Interviewer: The target is bacterial D-alanine--D-alanine ligase: MNPSNQIAVIFGGDWGEREVSICSARAVIDWLVEAKYDPIPVRWDECGWFICTTPDDLEELSGAELSDPIAVLQSLSRDNVDVVFNCLHGGAGEDGTLAAILTLFRMAHTGAGVAGGAVSACKITFRQRMRGIGLRVPTGAVVHQEVWGRHRRDVLAGVDREIHYPCIVKYPQGGSSEGVSDANDEKELIEEIDKIFEFSQLALVEKMIVGREISVPCLGGRQGVLPQILQPVEIVLPPGERIFSNELKYGDHKAICPAVLDPELWHELAREVRQMHLELQLGTASRTDLILDEENNPIYLETNTVPGMTKDSLLPFCASKTGINGPDLVRKMVDIAVHEHLVRHSGAASAS

The starting design is a 92-residue minibinder: MPSYLKNVKDDPEDINFYTVENFIYEFVLYIKDGEEEEVEEMKEEFADLPEEFREKVLELFEENIEYYAEDFKEELEEIGVTAEDILDMFRS

Folding the sequences together gives this model.
Amino acid sequence: MNPSNQIAVIFGGDWGEREVSICSARAVIDWLVEAKYDPIPVRWDECGWFICTTPDDLEELSGAELSDPIAVLQSLSRDNVDVVFNCLHGGAGEDGTLAAILTLFRMAHTGAGVAGGAVSACKITFRQRMRGIGLRVPTGAVVHQEVWGRHRRDVLAGVDREIHYPCIVKYPQGGSSEGVSDANDEKELIEEIDKIFEFSQLALVEKMIVGREISVPCLGGRQGVLPQILQPVEIVLPPGERIFSNELKYGDHKAICPAVLDPELWHELAREVRQMHLELQLGTASRTDLILDEENNPIYLETNTVPGMTKDSLLPFCASKTGINGPDLVRKMVDIAVHEHLVRHSGAASAS
Amino acid sequence: MPSYLKNVKDDPEDINFYTVENFIYEFVLYIKDGEEEEVEEMKEEFADLPEEFREKVLELFEENIEYYAEDFKEELEEIGVTAEDILDMFRS
């Protein structure tokens, strides 16, 4: 690895999380500077990539000469910039697409690798892997658009029999509660599935779980060291609410950190989250969302491998409550990313 | 940065189970990696904390020592110390 302090910060995107991505990049850039790095902001826009040269370049979407993403990465490589801080939330930033490209350029990067990103970015694949490692997810059914069109009656009967009402209907790849709704009966279920199929071929229907909503942030470990569990946060729903939008990030006064739990429960929860982080290959950091049901069993909903990094985002907030300030947080994430990169490229898995 | 405790607010009641767990995590990691200067820095920084903060950390460490020993079982075995050995290092 080049010992230079230059770190490319890739952000933006042309999907629904662009604004959060920009805010994350601003915070990360400030923290990297405080941590004595030299950040190079790289904006991903609809038609190309763009190396930012002024502070205004972080905010403005026009007037900049956009370049081929490959050309931008080649330019960074020629300048020996081979460490990337990934601020692209959702979409191609989180599903393994960016990780694959950066791996081909032999660049260290935050976030998950290809396998972990692909598995975690979709709630369907996430739940399938969680079941495969023995961890709890809500009872649920995957609905494909073709099956819905041909066998709707069987789908509805299965939901009524196995899941019951009320249930939760989800767009599998949505972030920040995008495309999450409840359905109280068959009519509402049909309406919500049909809405999802306007922009997706898959819908996920899950049993509604009653309980406490917990989010657990985790920093990846180095080889031979366990992932580091940060202080958990409880999201308190307003009275009468059954679905909580992630728009109420930390700082909206609806989050309690640390969540109040018995040490025995936290010991078991921490063990499961560490297991998940390792076995799903979640990489640099994860933020895992779960519900503690009425018997205090953790029921896992999703995990995010490129969680929000704004000053009000849950990961930085929980880190601060654990004693890790912003500059220390980004330093740790860079160190984890560099370590994972060196292990991959040293041939450690193939050389033994 | 070797010590999380200096980044916590000025209220010792903000020190909790997870604050102590993360302090132990970093300490064990430095020992495992052979980072002797960082290990000594953590000991010195802890000793320089106000007494209220030191007492709170030690109290939580003692109360939860079995959970910490289990959480770090493999790491502790690898570096050849017990959770009690670590606690004693900070009692000076």

How does it sit?

Designer: Mainly on its second helix. Binder Y18 lies against target Q231, P232 and W266, N22 hydrogen-bonds to Q228, and Y25 covers V225, L226 and Q228. Binder E21, E26 and D33 form salt bridges with target R274, K332 and R222, respectively. Helix 1 meets the target's G323 loop, and helix 4 reaches H267. Throughout, residues numbered above 200 are the target's and the rest are the binder's. All structures and binding effects here are computed estimates that experiments would need to confirm.

Interviewer: Choose a label for the first trial, F17H: beneficial, detrimental or neutral.

Designer: Beneficial, by prediction. Phenylalanine makes no lasting contact, whereas histidine rests against target P263 and W266 and hydrogen-bonds to the L261 backbone. A compact ring with polar nitrogens probably suits this mix of nonpolar surface and exposed backbone. This becomes the reference, the design that further mutations build on and are compared with.

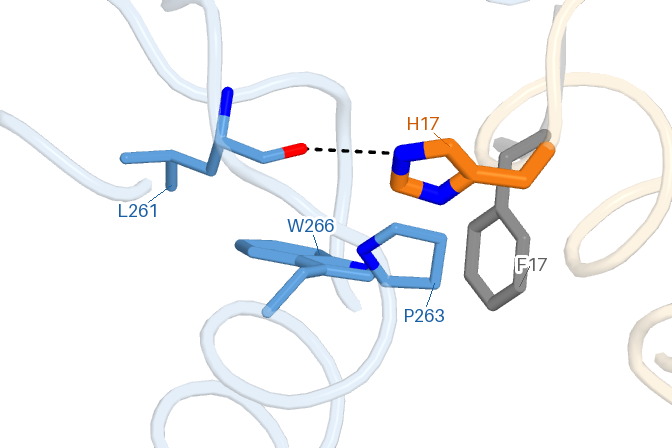
F17H beside target L261, P263 and W266, with the old side chain gray, the new one orange and target residues blue. Each close-up shows one of several predicted models, with close polar atoms joined by dashes; a bond that most other predictions lack is treated as absent in the text.

Interviewer: Classify S3E/L29H/D33L as affinity-enhancing, affinity-reducing or neutral.

Designer: Affinity-enhancing, as modelled, and all three mutations join the reference. H29 keeps leucine's contact with target V225 and adds packing and a backbone hydrogen bond at L226. L33 trades the R222 salt bridge for contact with V225. Better coverage of that loop may outweigh placing E3 near the similarly charged D328, but the contributions aren't separable.

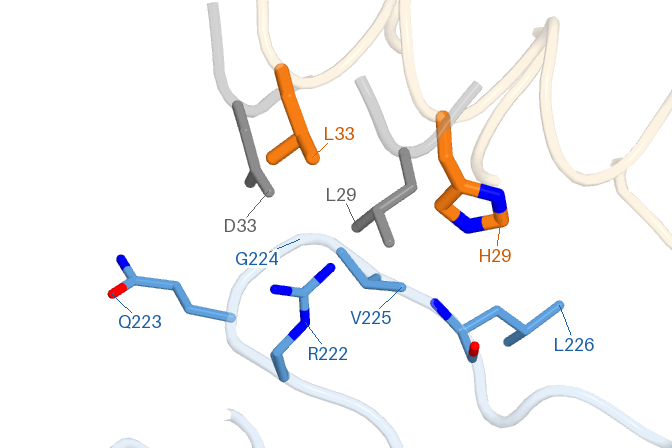
L29H and D33L beside target R222 through L226.

Interviewer: Is Y68F/E70F/E75D better, worse or the same as the reference?

Designer: Far worse in predicted binding, so it is dropped. F68 still meets target H267 and F70 settles against R271, but the shorter D75 only grazes L226. Binder H17 also loses its L261 bond and P263 contact, suggesting a disturbance that spreads beyond helix 4.

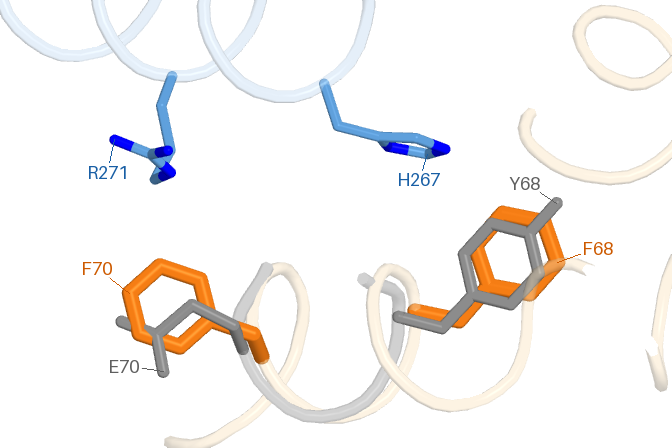
Y68F and E70F near target H267 and R271.

Interviewer: Can I order H17P without worrying about losing binding?

Designer: No, binding is expected to drop, so H17 stays. Proline gives up the contacts with target L261, P263 and W266. It cannot donate a hydrogen bond, which may explain part of the loss. Binder E21 also switches from W266 to a salt bridge with R274.

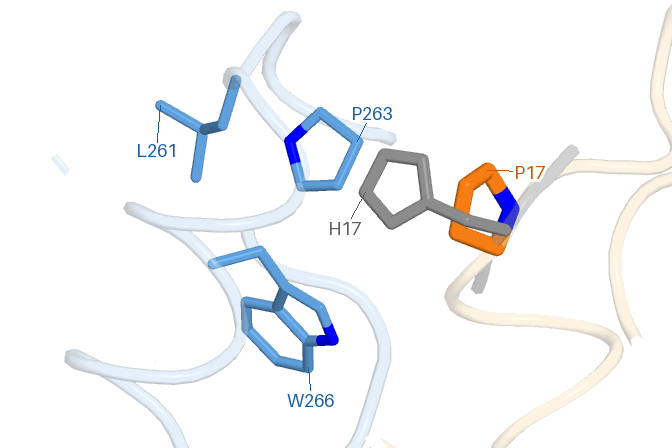
H17P with target L261, P263 and W266.

Interviewer: Good or bad for binding: K6H/Y18F/E21K?

Designer: Very bad, by prediction, and the reference stands. The variant can't be placed reliably, so its contacts are unknown. In the reference, K6 pairs with target D328, Y18 bonds to the A259 backbone and E21 bonds to W266. Weakening a positive charge, removing a hydroxyl and reversing a negative charge could each contribute.

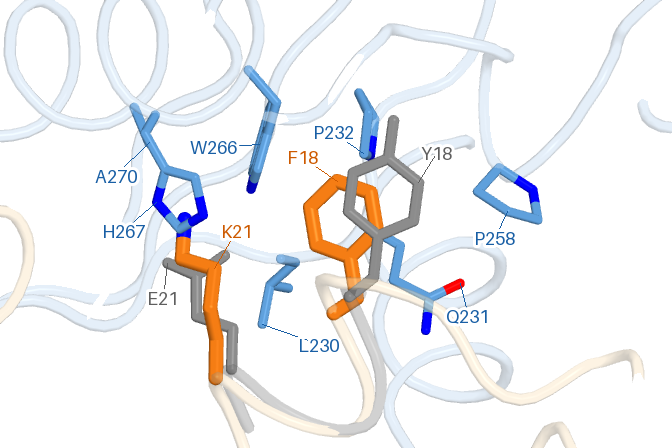
Y18F and E21K laid onto the earlier design's pose, near target Q231, P232, P258 and W266.

Interviewer: Tell me what D11N/F72Y does to affinity.

Designer: It raises predicted affinity, and both mutations carry forward. Their own contacts don't explain why: position 11 has no stable target partner either way, and Y72 leans on L226 as phenylalanine does. Elsewhere, binder Y18 gains a hydrogen bond to the L261 backbone, E26 gains one to Q228, and E3 no longer sits close to D328. The benefit may be indirect.

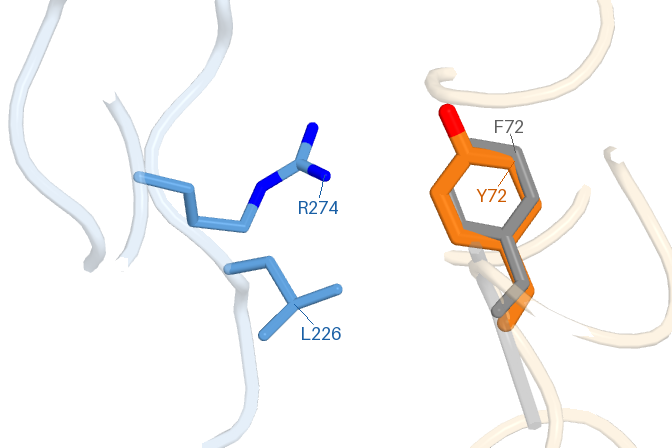
F72Y near target L226 and R274.

Interviewer: Which label fits E26H/K32H/Y67K: beneficial, detrimental or neutral?

Designer: Strongly detrimental, as computed, so none is kept. H26 loses glutamate's Q228 hydrogen bond and K332 salt bridge, and K67 loses tyrosine's contact with P263. H32 preserves the contacts with G224. That makes the missing acid and aromatic ring the likelier causes, though this trial isolates neither.

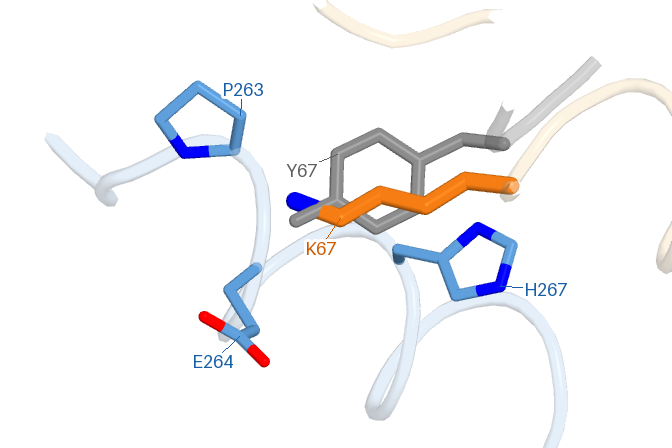
Y67K beside target P263, E264 and H267.

Interviewer: How would you classify the effect of P2R/H17Y on affinity?

Designer: Sharply affinity-reducing in the prediction, leaving the reference unchanged. No trustworthy bound arrangement emerges. In the reference, P2 lies against target I324 and D328, while H17 fits beside L261, P263 and W266. Tyrosine may be too long for that spot, but the arginine could also be responsible.

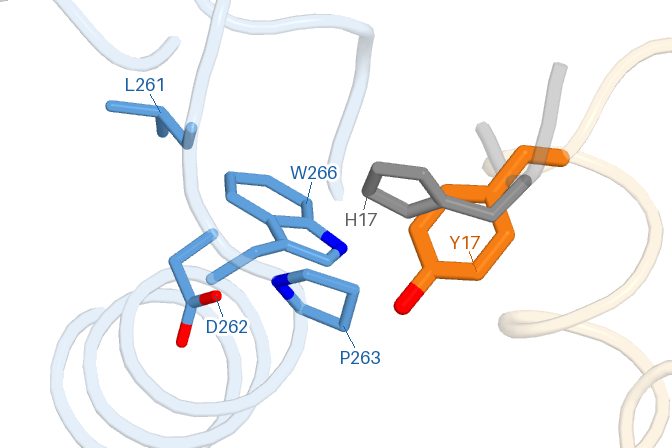
H17Y with target L261, D262, P263 and W266.

Interviewer: Does H29F/Y67L bind better than the reference, worse or the same?

Designer: Far worse, as modelled, and it is set aside. F29 still touches target V225, but its side chain cannot make histidine's hydrogen bond to L226. L67 keeps tyrosine's partners, though perhaps with a poorer fit than a flat ring. The salt bridges from binder E26 to K332 and D71 to R271 also disappear.

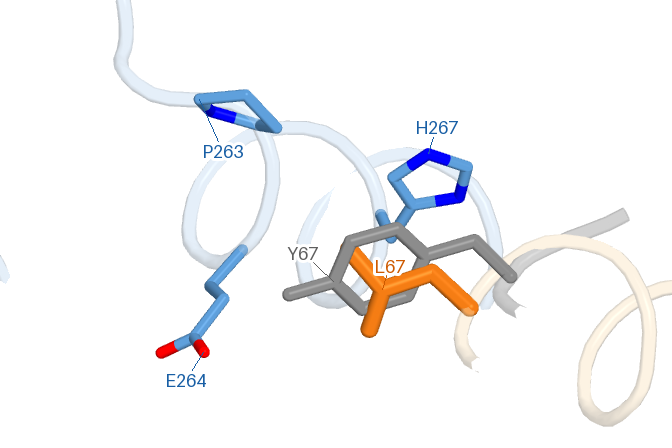
Y67L beside target P263, E264 and H267.

Interviewer: Could I order Y4M/H17T and expect to keep binding?

Designer: No, predicted binding falls, so neither mutation is retained. Position 4 only brushes the target with either residue. T17 loses histidine's contacts with L261, P263 and W266, and binder Y18 and E21 lose hydrogen bonds to the same patch. Threonine is polar but plausibly too short, although Y4M may share the blame.

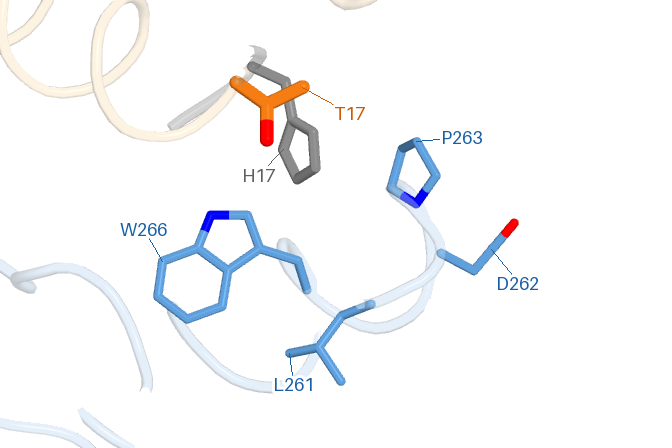
H17T with target L261, D262, P263 and W266.

Interviewer: Is N7L/E26D/H29L good or bad for binding?

Designer: Bad by a large computed margin, so the reference holds. L7 loses asparagine's bond to the target K321 backbone and its contact with G323. D26 still pairs with K332 but misses Q228. L29 touches R222 and V225 but forfeits the L226 bond. Each mutation removes a hydrogen bond, and the added packing apparently doesn't compensate.

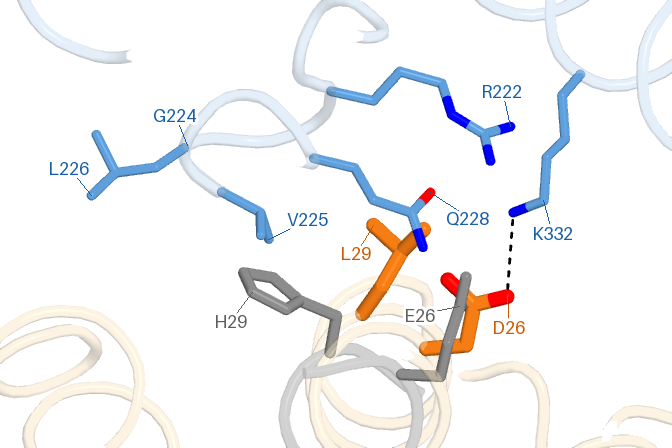
H29L and E26D near target R222, V225, L226, Q228 and K332.

Interviewer: What does Y4I/Y18V do to affinity?

Designer: It raises modelled affinity, giving a new reference. I4 nestles against target I324, which tyrosine only skims. V18 keeps Q231, P232 and W266 while giving up P258 and the backbone bonds to A259 and L261. Meanwhile, binder D14 gains a salt bridge with K321, N16 bonds to Q231, and N7 bonds to the G323 backbone. Smaller branched side chains may let their neighbours settle closer.

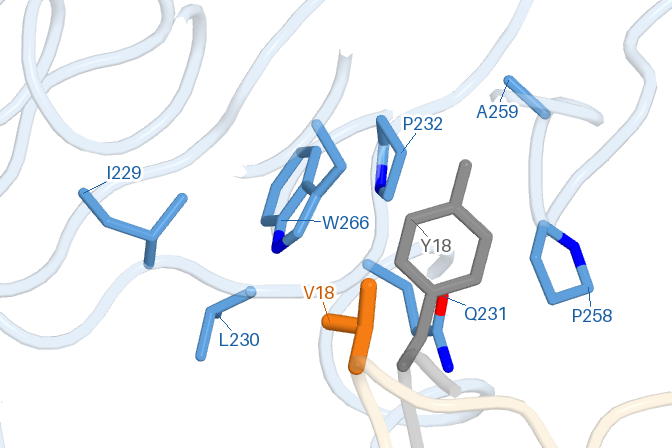
Y18V among target Q231, P232, P258, A259 and W266.

Interviewer: Pick a label for Y25R: beneficial, detrimental or neutral.

Designer: Severely detrimental, by prediction, so Y25 stays. Arginine keeps the hydrogen bond to the target L226 backbone and the contact with Q228, but loses the packing against V225 and L226. Those nonpolar residues probably need the broad ring, which a flexible charged chain replaces poorly. Binder I4, N7 and E26 lose contacts too.

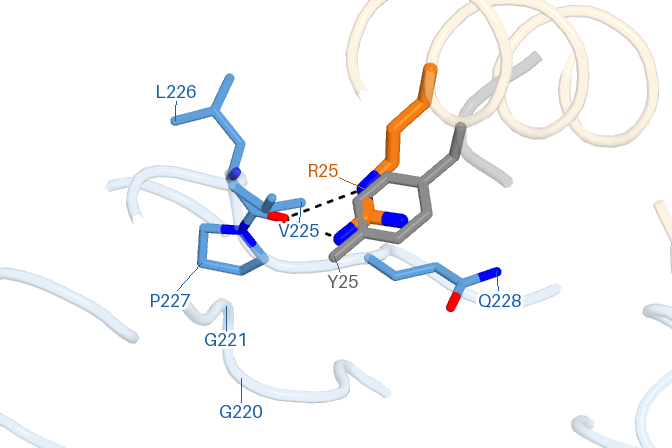
Y25R beside target V225, L226, P227 and Q228.

Interviewer: Is E26D/H29L affinity-enhancing, affinity-reducing or neutral?

Designer: Affinity-reducing, as computed, and it isn't adopted. Aspartate keeps the charge but is a carbon shorter, and it only grazes target Q228 and K332, where glutamate bonds to both. L29 exchanges histidine's now marginal V225 contact for packing against R222. Lost reach at position 26 is a plausible cause, though not an isolated one.

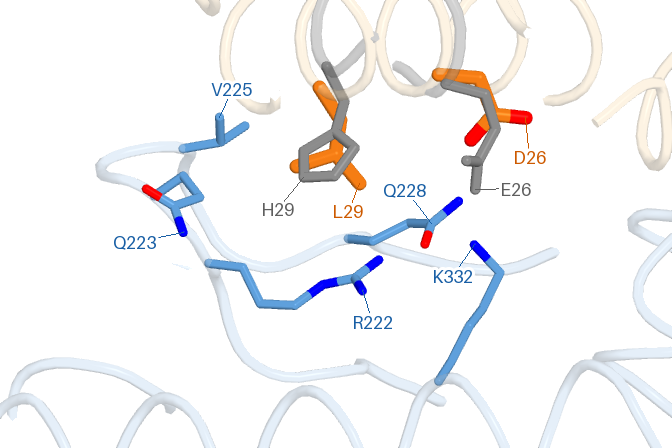
H29L and E26D near target R222, V225, Q228 and K332.

Interviewer: And E26H alone: better, worse or the same?

Designer: Worse for predicted binding, so E26 remains. Histidine hydrogen-bonds to target K332, but the salt bridge and the Q228 bond are gone, and binder I4 slips off I324. Together with the aspartate variants, this suggests that both charge and length matter here.

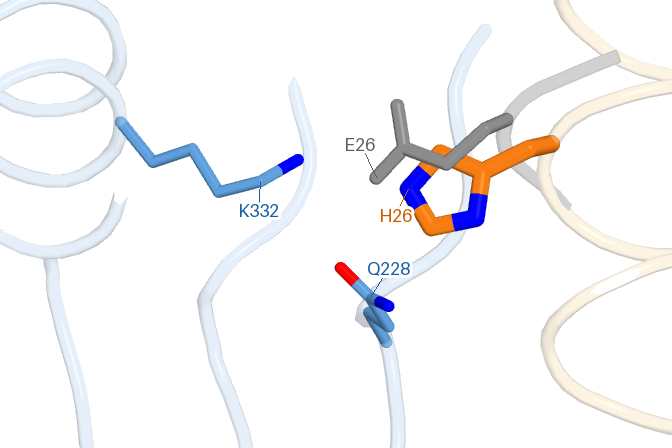
E26H with target Q228 and K332.

Interviewer: Which design is best overall?

Designer: The reference reached with Y4I/Y18V, carrying S3E/Y4I/D11N/F17H/Y18V/L29H/D33L/F72Y. It is predicted to bind far better than the start, with a confidently modelled interface. Its sequence is: MPEILKNVKDNPEDINHVTVENFIYEFVHYIKLGEEEEVEEMKEEFADLPEEFREKVLELFEENIEYYAEDYKEELEEIGVTAEDILDMFRS

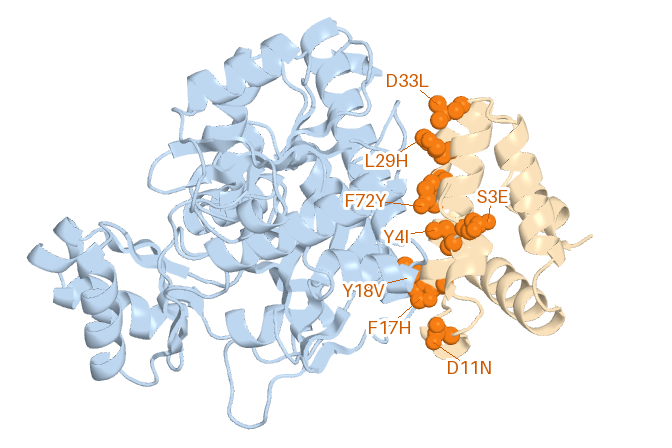
The whole final complex, with the target pale blue, the binder pale orange and side chains that differ from the start as orange spheres.

Interviewer: So what does this target want from a binder?

Designer: The predictions favor an interface carried by helix 2. Single mutations give the clearest support to histidine at 17 against target P263 and W266, tyrosine at 25 across V225 and L226, and glutamate at 26 reaching Q228 and K332. Binder N16, T19, E21 and N22 supply surrounding hydrogen bonds.

Combined mutations suggest, less firmly, branched nonpolar residues at 4 and 18, facing target I324 and the P232 and W266 patch. They also favor keeping asparagine at 7 by G323, tyrosine at 67 over P263 and H267, and histidine at 29, although its final contact is marginal.

The predictions argue against proline or phenylalanine at 17, arginine at 25 and histidine at 26. Tyrosine or threonine at 17 and aspartate at 26 look risky too, though they appear only alongside other mutations.